# Antibody Fv variants against 5-carboxymethyl-2-hydroxymuconate Delta-isomerase

The target is 5-carboxymethyl-2-hydroxymuconate Delta-isomerase from Vogesella.

Target sequence: MPHLYLEYSDNLAGFDAATALQQANLALEASGQFSEIDIKSRASMVSCYQVGTARDPQRAFIHARLAILEGRSEAVQQTLAQLVLDALLVHCPADPAQDVQVSCEIQQIARASYAKQHRHGQP

Starting Fv, numbered sequentially along each chain: VH: QVQLVQSGAEVKKPGASVKVSCKASGYTFTSHFINWMRQAPGQGLEWMGWIITNNDFKKYADKFQGRVTFTLDTSISTAYMELSRLRSDDTAVYYCARVNRLSWALDYWGQGTLVTVSS VL: DVVMTQSPLSLPVTLGQPASISCRSSQSLGKKKLYIILHWYLQKPGQSPQLLIYKESNRASGVPDRFSGSGSGTDFTLKISRVEAEDVGVYYCMQALGLLLTFGQGTKLEIK

All structures and binding outcomes described here come from calculation rather than experiment.

## Heavy-chain F to R at position 33

This CDR-H1 replacement leaves predicted binding about unchanged. The phenylalanine rests against target Q82, L83 and D86, whereas arginine forms a salt bridge with D86. The charge pair may offset the lost packing, and the starting Fv remains the best design so far.

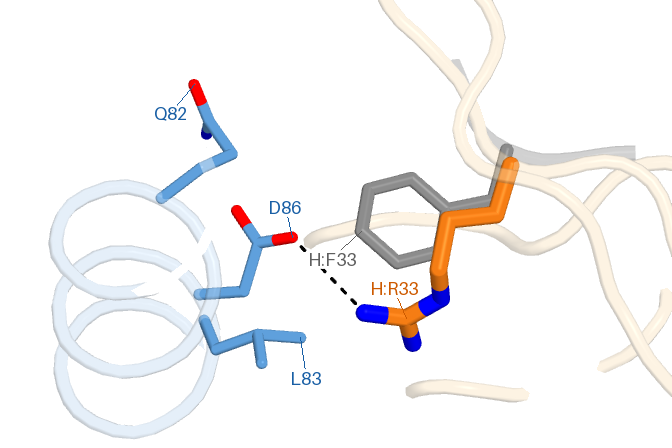
Heavy-chain F to R at position 33, with the old side chain gray, the new one orange and target Q82, L83 and D86 blue. Dashes in these pictures mark polar contacts in a single prediction; a bond that most other predictions lack is treated as absent in the text.

## Light-chain I to N at position 37 and G to H at position 98

The candidate underperforms greatly in silico and is dropped. Beforehand, light-chain I37 touches target V90 and H91, and the light-chain G98 backbone hydrogen-bonds to target Q23. No reliable pose emerges, so lost hydrophobic contact and crowding by histidine are only possible causes.

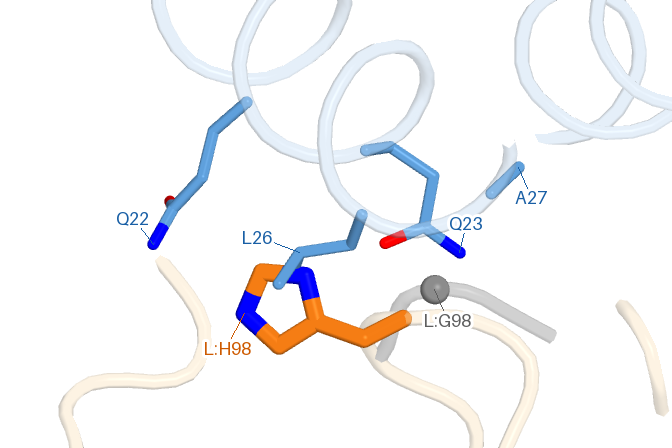
Light-chain G to H at position 98, overlaid on the earlier pose beside target Q22, Q23, L26 and A27.

## Light-chain K to F at position 55 and A to S at position 96

The calculation strongly disfavors this pair, and neither replacement is kept. Light-chain K55 hydrogen-bonds to the target V90 backbone, and the light-chain A96 backbone to target Q23. A phenyl ring cannot supply the lysine's bond, although the candidate's placement is too uncertain to confirm this explanation.

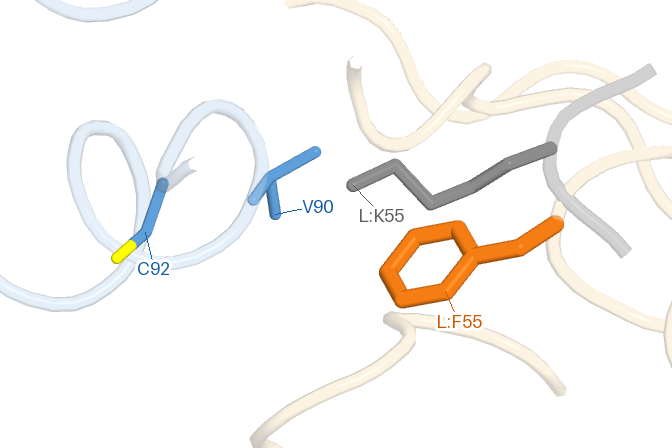
Light-chain K to F at position 55, with target V90 and C92.

## Heavy-chain N to S at position 54 and N to T at position 55

The modelled interaction gets much stronger, making this the best design so far. In CDR-H2, T55 preserves the hydrogen bond to target T79 and adds packing against target Q78. Heavy-chain S54 gives up the bond to target Q82, while heavy-chain I52 gains contact with target L83. Threonine may suit this helix by combining a hydroxyl with a methyl group, but neither replacement is tested alone.

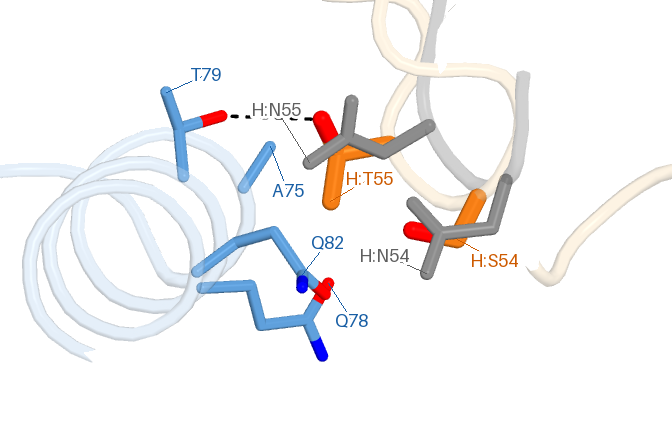
Heavy-chain N to S at position 54 and N to T at position 55, with target A75, Q78, T79 and Q82.

## Light-chain I to A at position 37 and G to A at position 98

This candidate is a poorer predicted binder and is set aside. Light-chain A98 retains the backbone bond to target Q23 and reaches L26, but light-chain A37 only grazes target V90. Heavy-chain F33 also loses its packing. These losses plausibly outweigh the added contact.

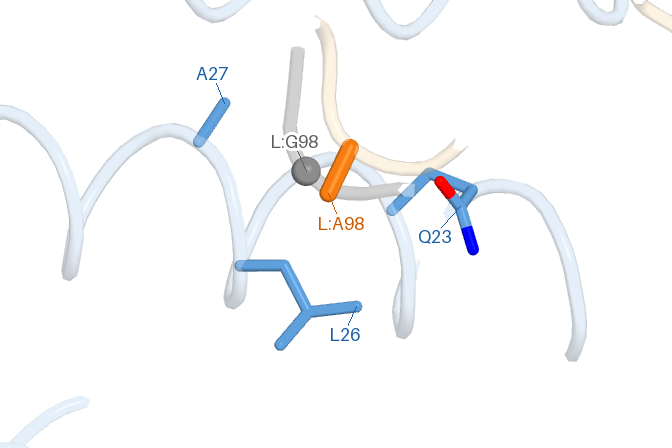
Light-chain G to A at position 98, with target Q23, L26 and A27.

## Heavy-chain R to M at position 101 and light-chain L to V at position 100

The pair is computed to be highly unfavorable and is discarded. Heavy-chain R101 in CDR-H3 forms a salt bridge with target D86 and touches L89, while light-chain L100 meets target A30. Removing the charge may be costly, though no dependable structure shows the new contacts.

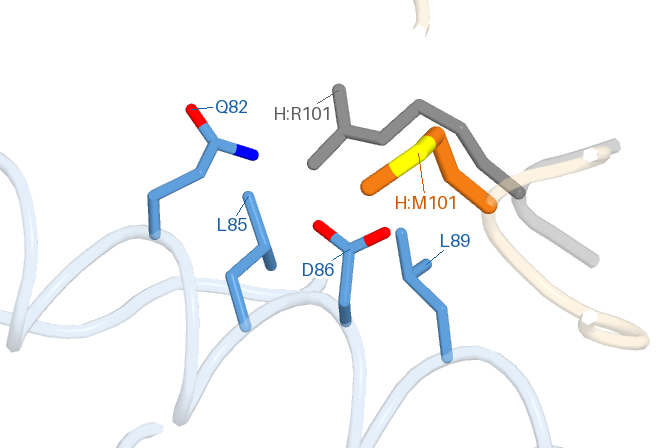
Heavy-chain R to M at position 101, overlaid on the earlier pose beside target Q82, L85, D86 and L89.

## Light-chain L to F at position 99

This single CDR-L3 replacement outperforms the best design so far in silico and is carried forward. Leucine contacts target A27 and L83, whereas phenylalanine spans Q23, A27, D86 and A87. The larger ring probably fills the space between two target helices more completely. Heavy-chain S54 also gains a hydrogen bond to target Q82, although heavy-chain F33 loses its packing.

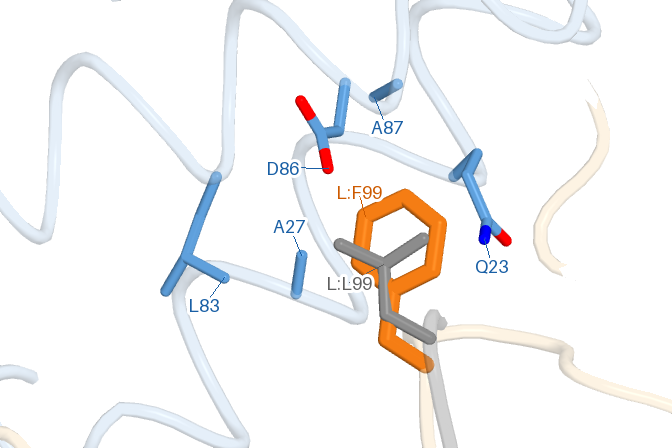
Light-chain L to F at position 99, with target Q23, A27, L83, D86 and A87.

## Heavy-chain F to Y at position 57 and R to L at position 101

The result is a far poorer predicted binder, which is not retained. Heavy-chain F57 lies against target S31 and T79, and heavy-chain R101 pairs with target D86. Leucine cannot form that salt bridge, but the pose is unresolved and the added hydroxyl could also contribute.

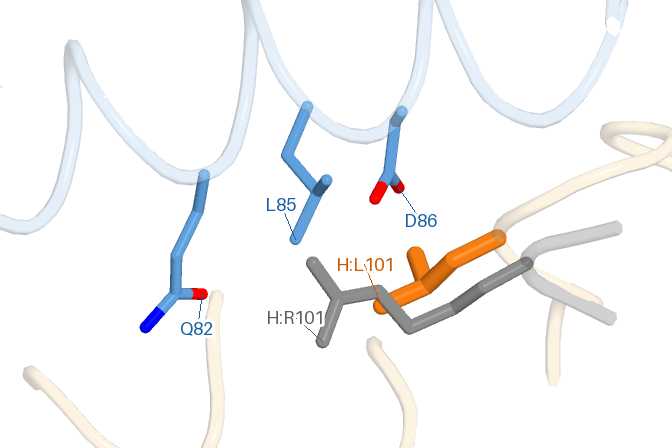
Heavy-chain R to L at position 101, overlaid on the earlier pose beside target Q82, L85 and D86.

## Light-chain F to Y at position 99

The modelled interaction becomes much weaker, so phenylalanine stays. Tyrosine exchanges contact with target Q23 for L83 and hydrogen-bonds to the backbone of L83 and A87. Meanwhile, heavy-chain R101 and W104 lose packing against target D86. Accommodating the hydroxyl may disturb neighboring contacts more than its bonds repay.

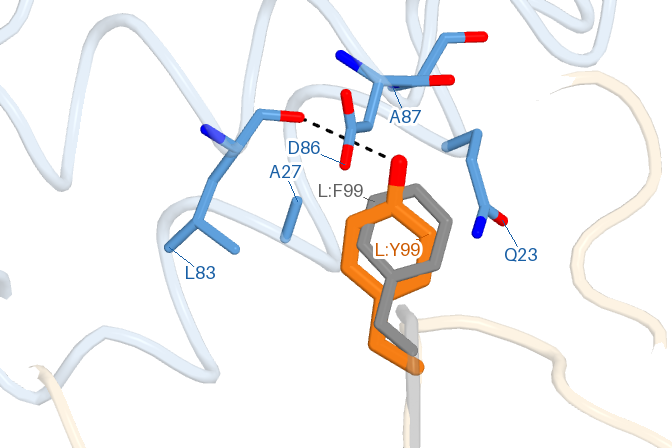
Light-chain F to Y at position 99, with target Q23, A27, L83, D86 and A87.

## Heavy-chain F to R at position 33 and light-chain F to D at position 99

This combination is heavily disfavored by the calculation and goes no further. Heavy-chain F33 now only skims the target, while light-chain F99 sits between its helices. The new pose is uncertain, but the arginine alone is roughly neutral in the starting Fv, which suggests that exchanging the ring for a carboxylate does the damage.

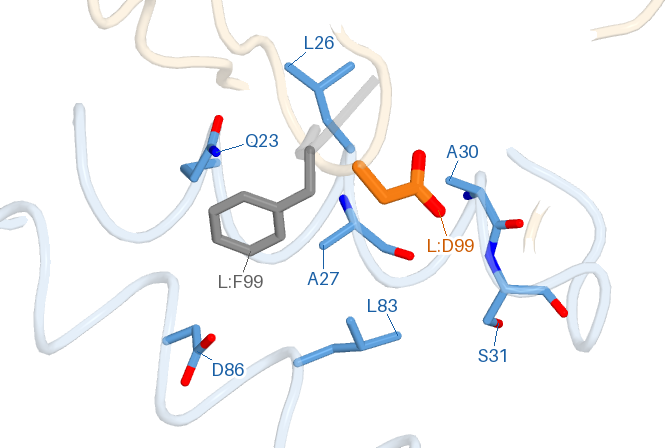
Light-chain F to D at position 99, overlaid on the earlier pose near target Q23, A27, L83 and D86.

## Heavy-chain F to H at position 57 and L to V at position 102

In silico, this candidate underperforms by a wide margin and is dropped. Heavy-chain F57 covers target S31 and T79, and heavy-chain L102 meets target L89. A more polar ring and a shorter side chain might loosen both patches, but there is no trustworthy pose to check.

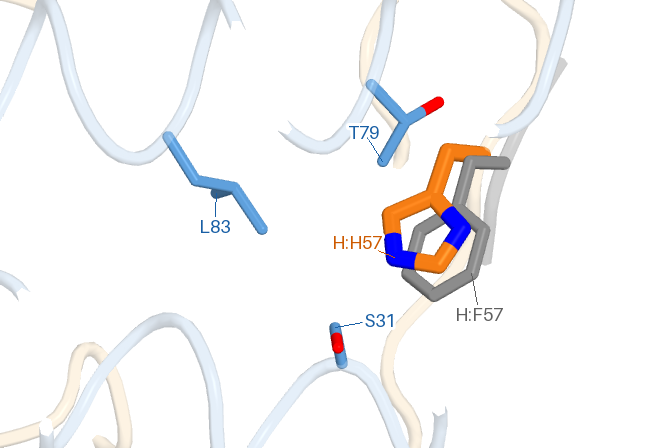
Heavy-chain F to H at position 57, overlaid on the earlier pose beside target S31, T79 and L83.

## Heavy-chain R to Q at position 101 and W to R at position 104

These replacements are computed to be unfavorable and are not kept. Glutamine loses the salt bridge to target D86. The new arginine still touches target V90 but lacks the tryptophan's hydrogen bond and packing with D86. A positive charge at this other CDR-H3 position apparently does not compensate.

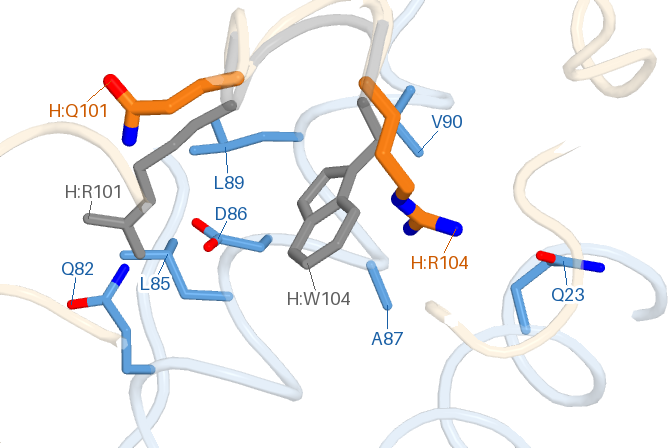
Heavy-chain R to Q at position 101 and W to R at position 104, near target D86, L89 and V90.

## Light-chain G to P at position 98 and F to R at position 99

The modelled interaction weakens sharply, leaving the best design so far in place. Proline, which has no backbone NH, touches target L26 and A27 but loses the bond to Q23. Arginine abandons the ring's contacts and merely brushes target A30. Both changes plausibly unseat CDR-L3, and heavy-chain hydrogen bonds to target A30 and D86 also disappear.

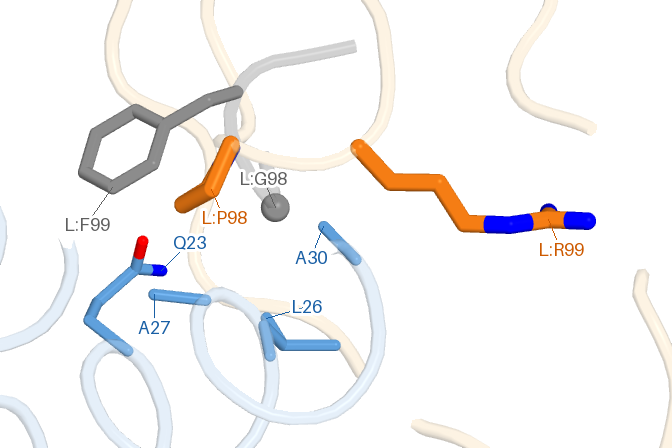
Light-chain G to P at position 98 and F to R at position 99, with the old binder overlaid on the new pose beside target Q23, L26, A27 and A30.

## Heavy-chain N to S at position 100 and light-chain Y to L at position 35

This candidate is a better predicted binder, and both replacements are carried forward. In CDR-L1, tyrosine contacts target G14, H91 and P93, whereas leucine settles against target T19 and neighboring light-chain L34 reaches target Q22. The loop may fit better along this helix. Neither residue at heavy-chain position 100 contacts the target consistently, so its contribution is unexplained.

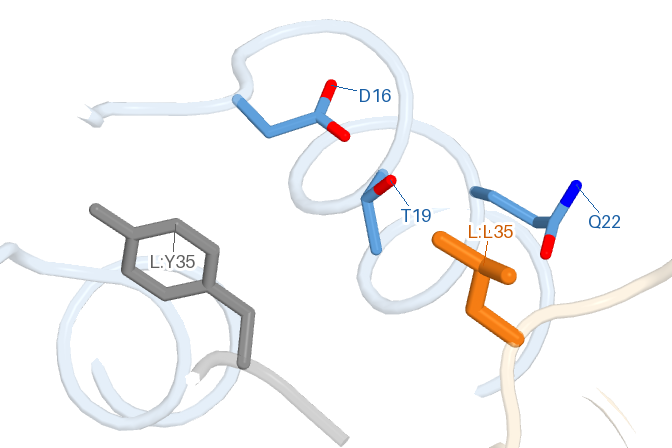
Light-chain Y to L at position 35, with the old binder overlaid on the new pose beside target D16, T19 and Q22.

## Heavy-chain W to Y at position 50 and light-chain K to Y at position 32

The calculation strongly disfavors this candidate, which is discarded. Heavy-chain Y50 trades the tryptophan's contact with target L83 for a hydrogen bond to the target A30 backbone. The pose shifts, and CDR-H2 loses contacts with target T79 and Q82. Light-chain position 32 scarcely reaches target Q22 in either form, so the heavy-chain replacement is the likelier cause, though it is not isolated.

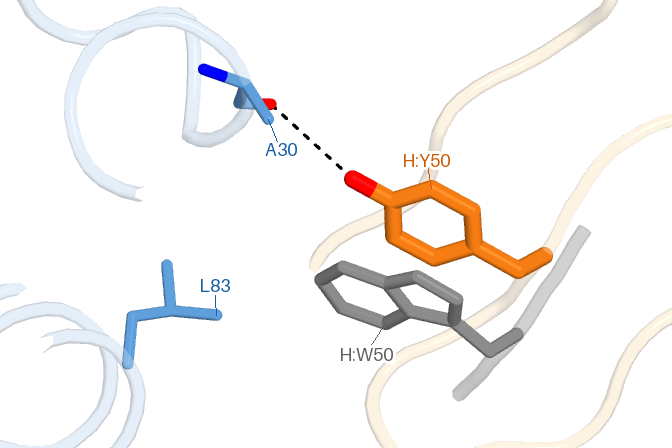
Heavy-chain W to Y at position 50, with target A30 and L83.

## Final design and predicted preferences

The best design overall carries heavy-chain S54, T55 and S100 with light-chain L35 and F99. It is a far better predicted binder than the starting Fv.

Final sequence: VH: QVQLVQSGAEVKKPGASVKVSCKASGYTFTSHFINWMRQAPGQGLEWMGWIITSTDFKKYADKFQGRVTFTLDTSISTAYMELSRLRSDDTAVYYCARVSRLSWALDYWGQGTLVTVSS VL: DVVMTQSPLSLPVTLGQPASISCRSSQSLGKKKLLIILHWYLQKPGQSPQLLIYKESNRASGVPDRFSGSGSGTDFTLKISRVEAEDVGVYYCMQALGFLLTFGQGTKLEIK

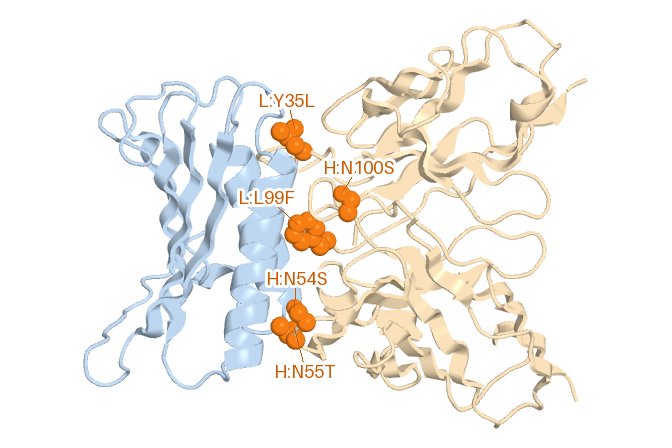
The final complex, with the target pale blue, the binder pale orange and side chains that differ from the start as orange spheres.

The predictions favor a nonpolar aromatic ring at light-chain position 99, between the target helices bearing A27 and A87. Around it, they favor heavy-chain R101 and W104 for a salt bridge and hydrogen bond to target D86, and light-chain backbone bonds from A96 and G98 to target Q23.

Evidence from paired replacements also supports small hydroxyl side chains at heavy-chain positions 54 and 55, and a hydrogen-bond donor at light-chain position 55. Hydrophobic packing is favored from heavy-chain W50, F57 and L102 against target L83, T79 and L89, respectively, and from light-chain L35 and I37 against target T19 and V90.

The predictions disfavor tyrosine at light-chain position 99 despite its extra hydrogen bonds. They also disfavor the combinations that put a charge there, remove the charge at heavy-chain position 101, or replace light-chain G98.